The site on this DUF4406 domain-containing protein from Bacillota posed a problem of mixed chemistry. Its largely helical surface set leucines, valines and methionines beside glutamates and lysines, so a binder had to cover greasy side chains without stranding charged ones away from water.

Target sequence: MRIYISGAITGTNDYMQRFLKAEETLKNDYSVVNPAVVCSMLPINFTHSEYMDVCLVLLEKCDSIYMLKGWETSKGANIELTYAKNRKMNILYEENEDER

Starting binder, a nanobody numbered sequentially along its chain: QVQLAESGGGLVQAGGSLRLSCAASGRTERIGFIGWFRQAPGKERDFVAGIIWSSGNTYYADSVKGRFTITRDNYKNTLYLQMDSLKPEDTAVYYCKGYYRESSSIFPEAVWGQGTLVTVSS

Backbone model:
Amino acid sequence: MRIYISGAITGTNDYMQRFLKAEETLKNDYSVVNPAVVCSMLPINFTHSEYMDVCLVLLEKCDSIYMLKGWETSKGANIELTYAKNRKMNILYEENEDER
Amino acid sequence: QVQLAESGGGLVQAGGSLRLSCAASGRTERIGFIGWFRQAPGKERDFVAGIIWSSGNTYYADSVKGRFTITRDNYKNTLYLQMDSLKPEDTAVYYCKGYYRESSSIFPEAVWGQGTLVTVSS
């Protein structure tokens, strides 16, 4: 089972921490695709659209998506979730400790 | 393939400092993101600090911001973690983890070091 991590990156200072924490949580049950790590290794002169193109190719090769808390405010995460719904992928959401 | 070796762990008093090293060898030109994780007894492995090798951009967990500093030495292919104002809750095995590019793949590979123990006594 291959899972893609989706969440807000733009405008956040802690996104790498959140993505890496999610990867460590998921690695025991899934082969994890972490786009924050992948994108960090791409040329710095890529446009936002080119980064999104790479991310959608990564997502296409997954059977599951994991939505980080705060995804609702991210355009990229919403595009990815819409793609996942259209493909009838398994959709998981990060749980808030304050919400059961 | 990339190999990582940690060193610099030990016993230190609360309020003290320690510097960890992570020496990278093998195809080190393929290293992208690399950093430190730690695992306290009975806990999950948590992110501590990381750096994008090429740009030098750094990332820190909230629990270590202002106390820990990550740096790199490109000549020695070595990553450093300077840990200041150490607290007993910093006690853990510290692991170096690197992500590196595979030839002809968009999926990076990950490699862990063996770990180095840091014990902070009160």

All structures and outcomes here were computed, and reflect a model's picture of the interface rather than an experiment. Each step made several replacements in the binder and was compared with the working design, the best so far.

The first step, Gly32Asp with Tyr99Trp and Arg101Leu, was predicted to hurt binding severely. No reliable pose remained. Tyr99, in CDR3, had lain against target Leu20 and Val37 while hydrogen-bonding to target Glu23, an arrangement that bulkier tryptophan may not have reproduced.

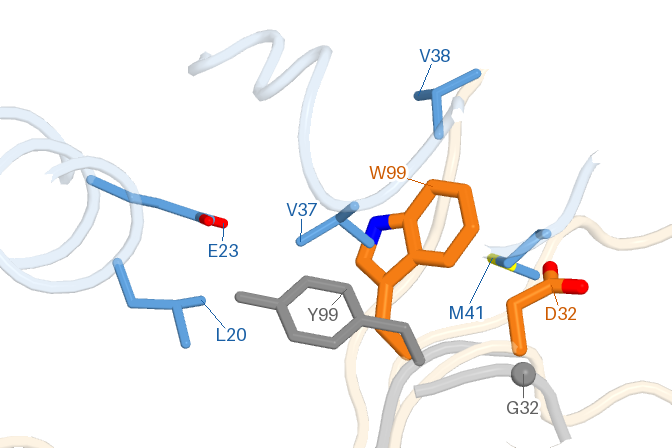
Tyr99Trp and Gly32Asp laid onto the earlier pose near target Leu20, Glu23 and Met41, with old side chains gray, new ones orange and target residues blue. The close-ups each come from a single predicted structure, whose polar contacts are dashed; a bond that most other predictions lack is treated as absent in the text.

With Asn57Thr in CDR2 and Ala110Ser in CDR3, the binder outperformed the working design in prediction and replaced it. Neither position touched the target consistently before or after, so contacts did not explain the gain.

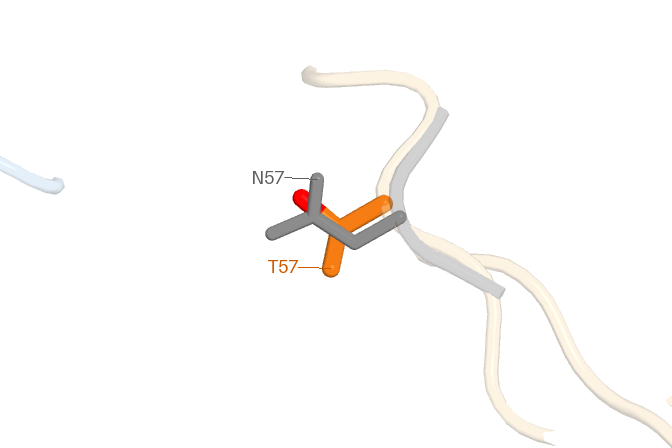
Asn57Thr, with no target residue near enough to draw.

Predicted binding after Gly32Ala, Ile52Pro and Tyr99Pro was greatly reduced. The model could not place the binder confidently. Proline restricts the backbone, and may have distorted the loops through which Ile52 had reached target Ser40 and Tyr99 had reached target Glu23.

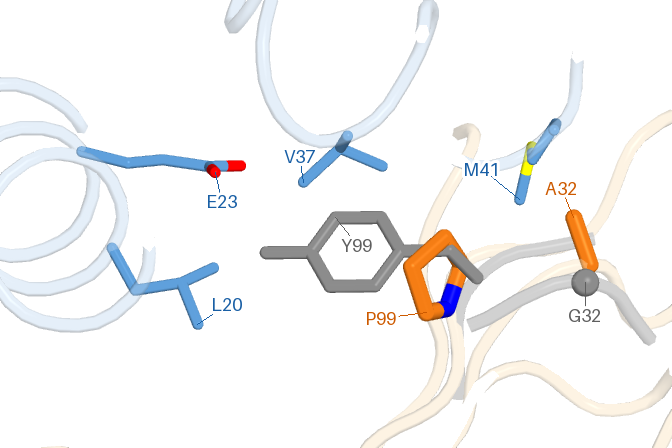
Tyr99Pro and Gly32Ala laid onto the earlier pose near target Glu23 and Met41.

The Phe33Tyr, Ile106Tyr and Pro108Gly variant was modelled as far worse than the working design. It had no dependable pose. The original residues had made nonpolar contacts: Phe33 in CDR1 with target Met16 and Leu20, Ile106 with target Leu58, and Pro108 with target Val38 and Met41. Added hydroxyls or a looser CDR3 could have disrupted these.

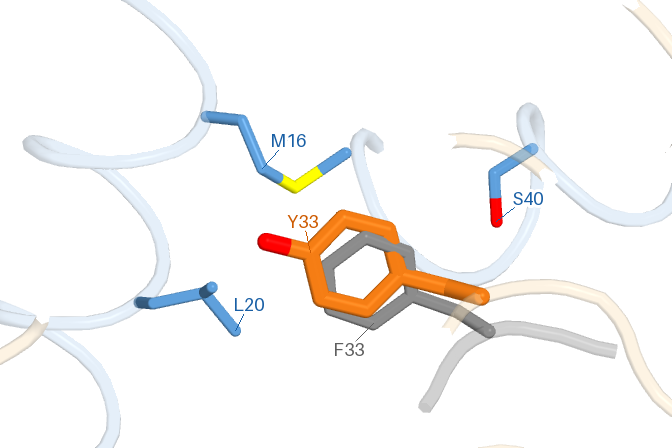
Phe33Tyr near target Met16, Leu20 and Ser40.

Ile52Arg, Tyr59Trp and Tyr99Phe together hurt predicted binding. Arg52 gained hydrogen bonds to the target backbone at Cys39, Ser40 and Leu42. However, Trp59 lost the hydrogen bond to target Tyr15, and both Phe99's contact and binder Lys97's salt bridge with target Glu23 were missing. These polar losses plausibly outweighed the gains.

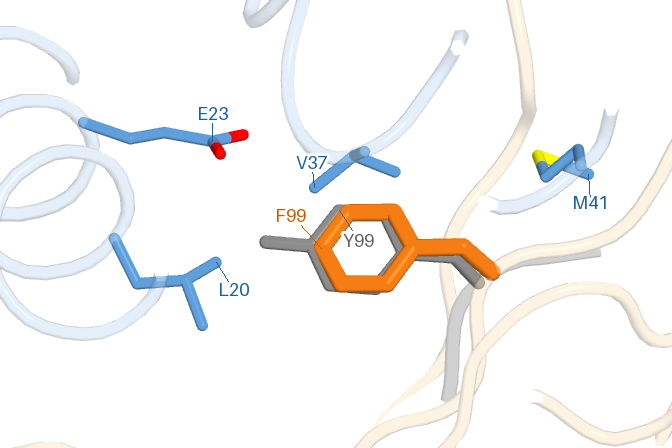
Tyr99Phe near target Leu20, Glu23 and Val37.

With Ile52Val, Tyr100Leu and Phe107Tyr, the binder was computed to perform like the working design, which was kept. Valine still reached target Ser40, and position 100 gave up only a glancing contact with target Met41. Tyr107 held target Val33 but lost Leu58 and Lys61, perhaps offset by binder Phe33 gaining target Met41.

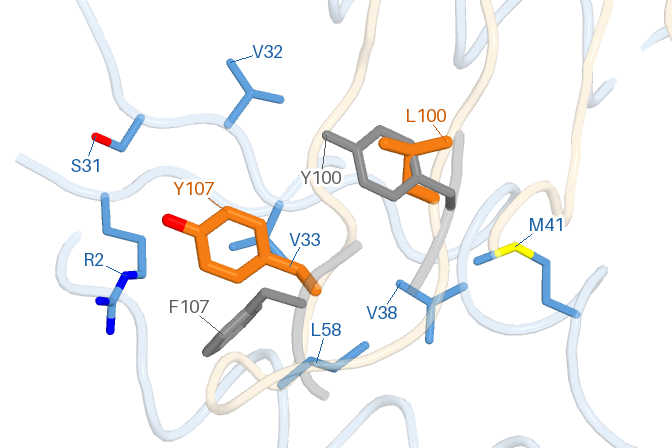
Phe107Tyr and Tyr100Leu near target Val33, Met41 and Leu58.

Modelled binding after Tyr99Met, Tyr100Arg and Phe107Asp fell sharply. No convincing complex formed. Methionine lacked the hydroxyl for target Glu23, and aspartate put a charge where a ring had covered target Val33 and Leu58, both likely costs.

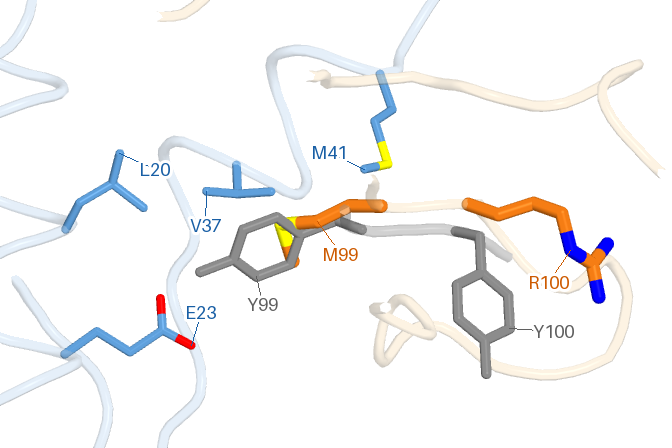
Tyr99Met and Tyr100Arg near target Glu23, Val37 and Met41.

The Tyr99Met, Ile106Phe and Phe107Tyr variant was predicted to do far worse than the working design. Its placement was uncertain. Since Tyr107 had been tolerated in other company, suspicion fell more on losing Tyr99 or on crowding target Leu58 with a ring at 106.

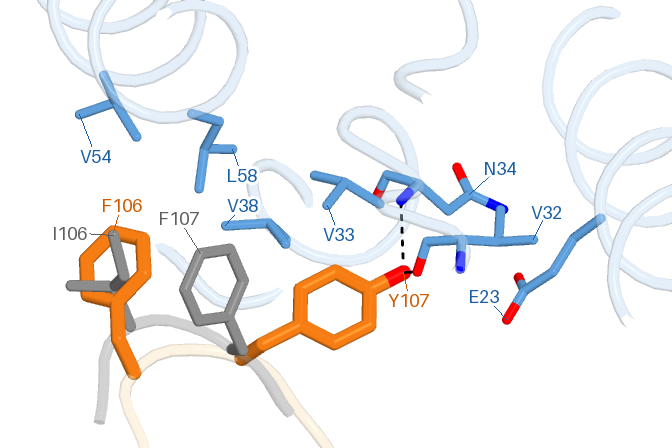
Phe107Tyr and Ile106Phe near target Val33, Val38 and Leu58.

The Gly32Ile, Tyr59Thr and Arg101Pro change was computed to hurt binding badly. It left no trustworthy pose. Threonine was probably too short to replace the CDR2 tyrosine against target Tyr15 and Met16, while the other replacements altered residues bordering target Met41.

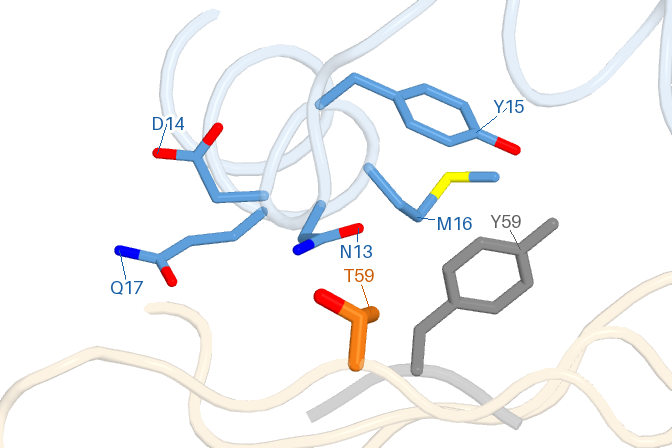
Tyr59Thr near target Tyr15, Met16 and Gln17.

With Phe33Leu, Ile52Val and Ile106Leu, the binder outperformed the working design in prediction and took its place. Leu33 kept target Met16 and traded Leu20 for Val37, Val52 kept target Ser40, and Leu106 moved from target Leu58 to Lys61. All three stayed nonpolar, but these exchanges did not clearly explain the gain.

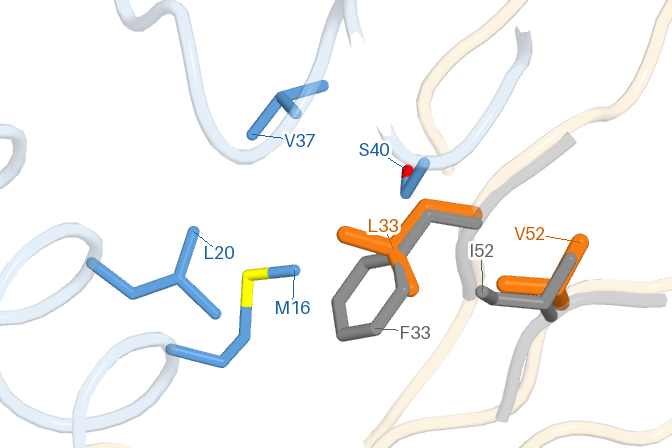
Phe33Leu and Ile52Val near target Met16, Val37 and Ser40.

Expected binding after Gly32Val, Val52Ile and Pro108Glu was much reduced. The model found no settled pose. Isoleucine had fitted position 52 earlier, so likelier causes were a charge against target Val38 and Met41, where proline had sat, or added bulk at 32.

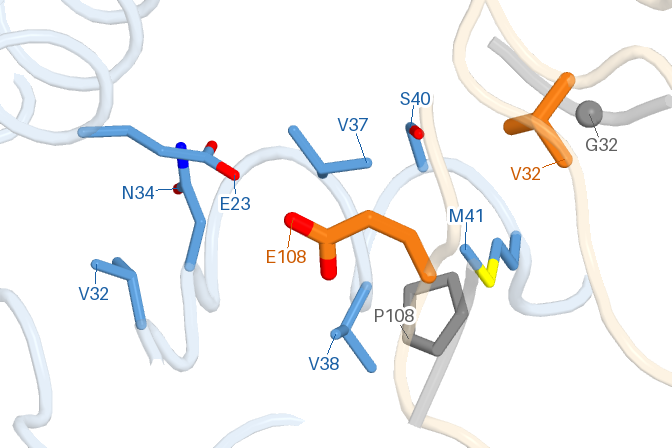
Pro108Glu and Gly32Val near target Val38, Ser40 and Met41.

The Gly32Ser, Val52Phe and Phe107Tyr variant was modelled as much worse than the working design. It could not be positioned reliably. Phe107 had by then been touching target Arg2 as well as Val33, Leu58 and Lys61. Tyrosine may have disturbed this, although a ring beside target Ser40 or the loss of glycine could also have been responsible.

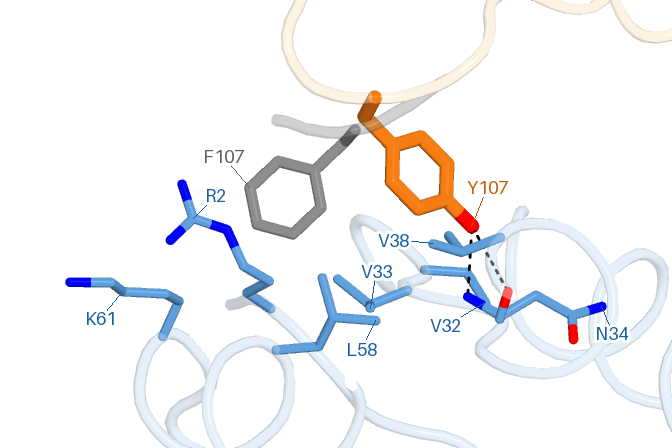
Phe107Tyr near target Arg2, Val33, Leu58 and Lys61.

Leu33Phe, Ser103Pro and Leu106Ile together helped predicted binding and gave the new working design. Two were reversions: Phe33 covered target Met16, Leu20 and Met41, giving up Val37, and Ile106 reached both target Leu58 and Lys61. Pro103, like serine, made no lasting contact but may have stiffened CDR3.

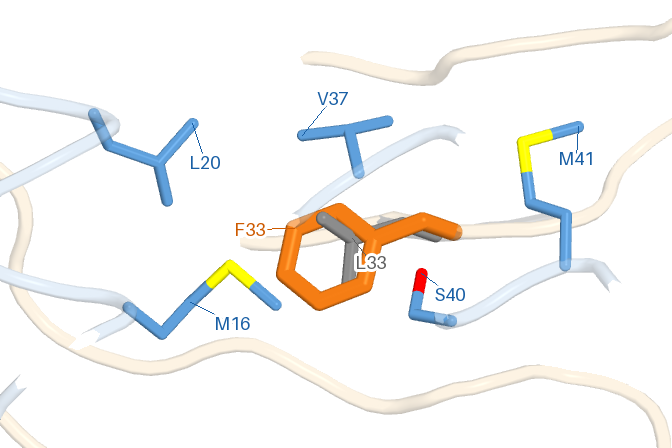
Leu33Phe near target Met16, Leu20 and Met41.

With Tyr99Gly and Arg101Gly, the binder fell far short of the working design in prediction. No credible pose survived. Besides removing the tyrosine from target Leu20, Glu23 and Val37, this deleted an arginine that had come to rest on target Met41 and hydrogen-bond to its backbone. Two glycines probably also loosened the loop.

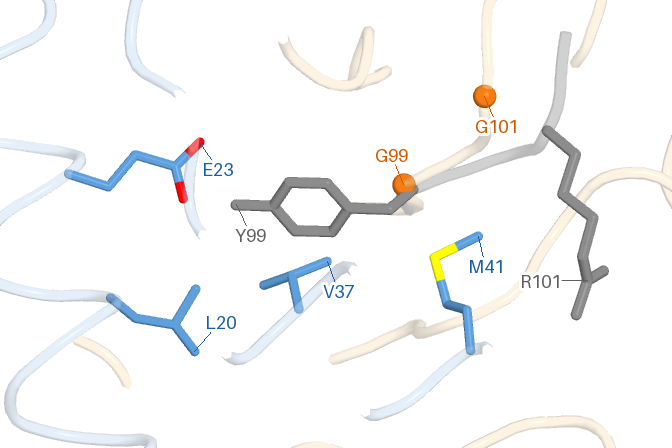
Tyr99Gly and Arg101Gly laid onto the earlier pose near target Glu23 and Met41.

Computed binding after Tyr59Asn, Tyr99His and Phe107Leu dropped steeply. The binder's position was left undetermined. Three large aromatics, facing target Tyr15, Leu20 and Val33 respectively, had all shrunk, presumably leaving gaps.

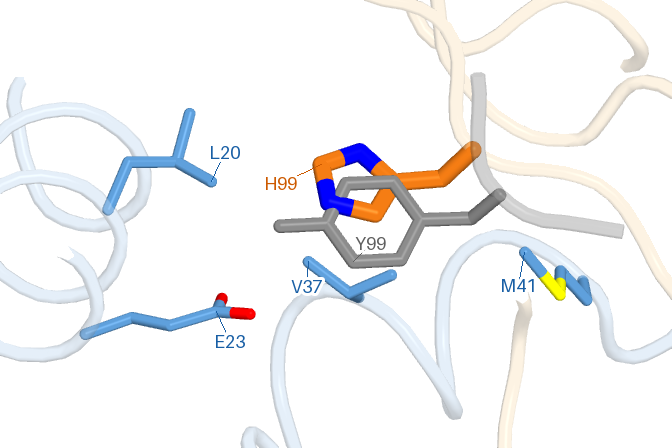
Tyr99His near target Leu20, Glu23 and Val37.

The Gly32Ser and Phe107Arg variant was predicted to perform far below the working design. It yielded no firm pose. Arginine brought positive charge toward target Arg2 and Lys61, making repulsion plausible. Gly32 had only grazed target Met41, but may have been needed for the shape of CDR1.

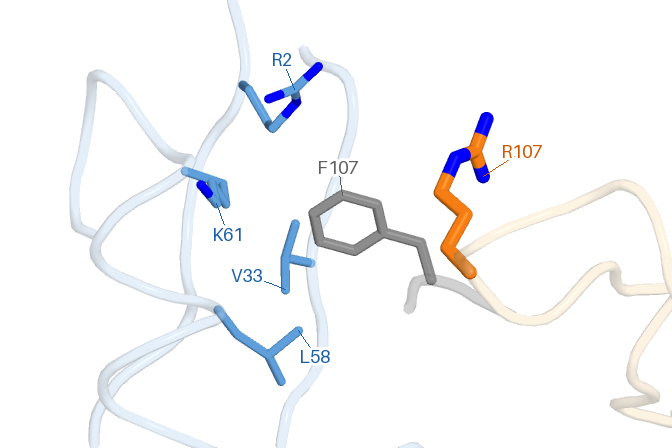
Phe107Arg near target Arg2, Val33, Leu58 and Lys61.

The Phe33Leu, Phe107Leu and Ser110Gly change hurt modelled binding heavily. Leu107 kept target Val33 but lost Arg2, Leu58 and Lys61. Leu33 exchanged target Leu20 and Met41 for Val37, binder Val52 left target Ser40, and position 110 stayed out of contact. Because Leu33 had featured in an earlier improvement, the lost ring at 107 seemed the stronger suspect.

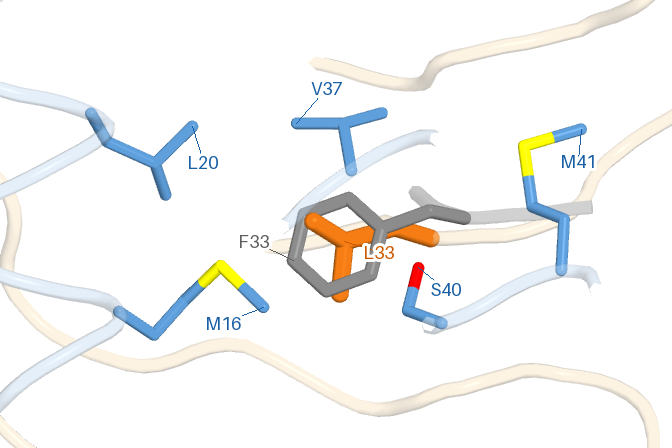
Phe33Leu near target Met16, Leu20, Val37 and Met41.

With Tyr59Phe and Tyr99Asn, the binder greatly underperformed the working design in prediction. Phe59 still lay against target Tyr15 and Met16 but lost its hydrogen bond. Asn99 touched only target Val37, and binder Phe37 also left target Leu20. New backbone hydrogen bonds to target Gln17 and Ser40 apparently could not compensate.

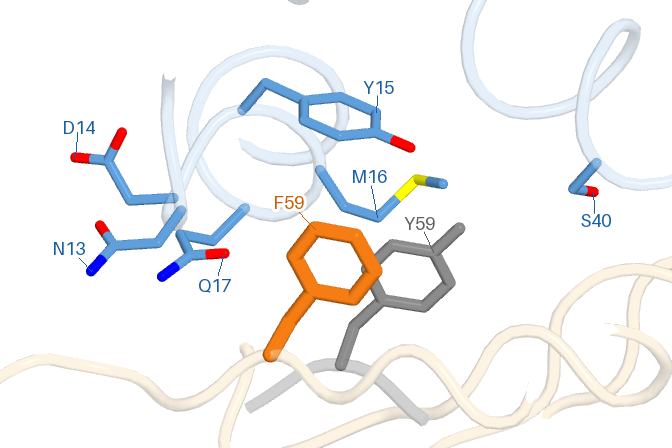
Tyr59Phe near target Tyr15, Met16 and Gln17.

The best design overall came from the Leu33Phe, Ser103Pro and Leu106Ile step. It carried Ile52Val, Asn57Thr, Ser103Pro and Ala110Ser relative to the start, and was predicted to bind far better, with a confidently modelled interface.

Final sequence: QVQLAESGGGLVQAGGSLRLSCAASGRTERIGFIGWFRQAPGKERDFVAGIVWSSGTTYYADSVKGRFTITRDNYKNTLYLQMDSLKPEDTAVYYCKGYYREPSSIFPESVWGQGTLVTVSS

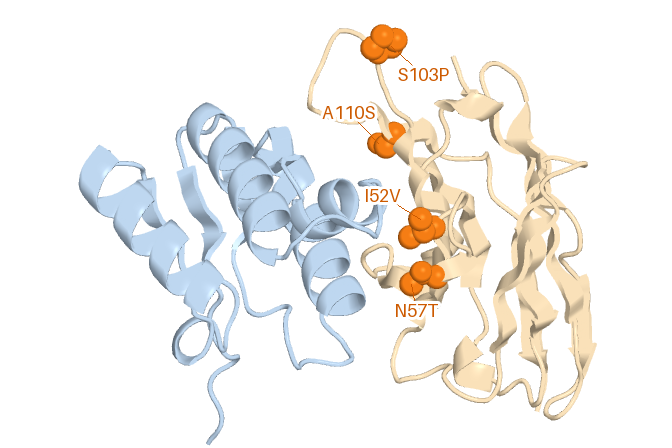
The final complex, with the target pale blue, the binder pale orange and side chains differing from the start as orange spheres.

No replacement was tested alone, so the preferences of single positions remained inferences. The predictions favored tyrosines at binder positions 59 and 99, each pairing ring contact with a hydrogen bond, to target Tyr15 and Glu23 respectively. They favored nonpolar cover from Phe33 over target Met16, Leu20 and Met41, from Ile106 and Phe107 around target Leu58, and from Pro108 over target Val38, with a compact valine at 52 beside target Ser40. Around these, binder Lys97 paired with target Glu23 and Glu24, Arg101 bonded to the target backbone at Met41, and framework Phe37 and Phe47 covered target Leu20. The changes to avoid, on these predictions, were replacing Gly32 or Tyr99, dropping the aromatic ring at 107, and putting charge at 107 or 108.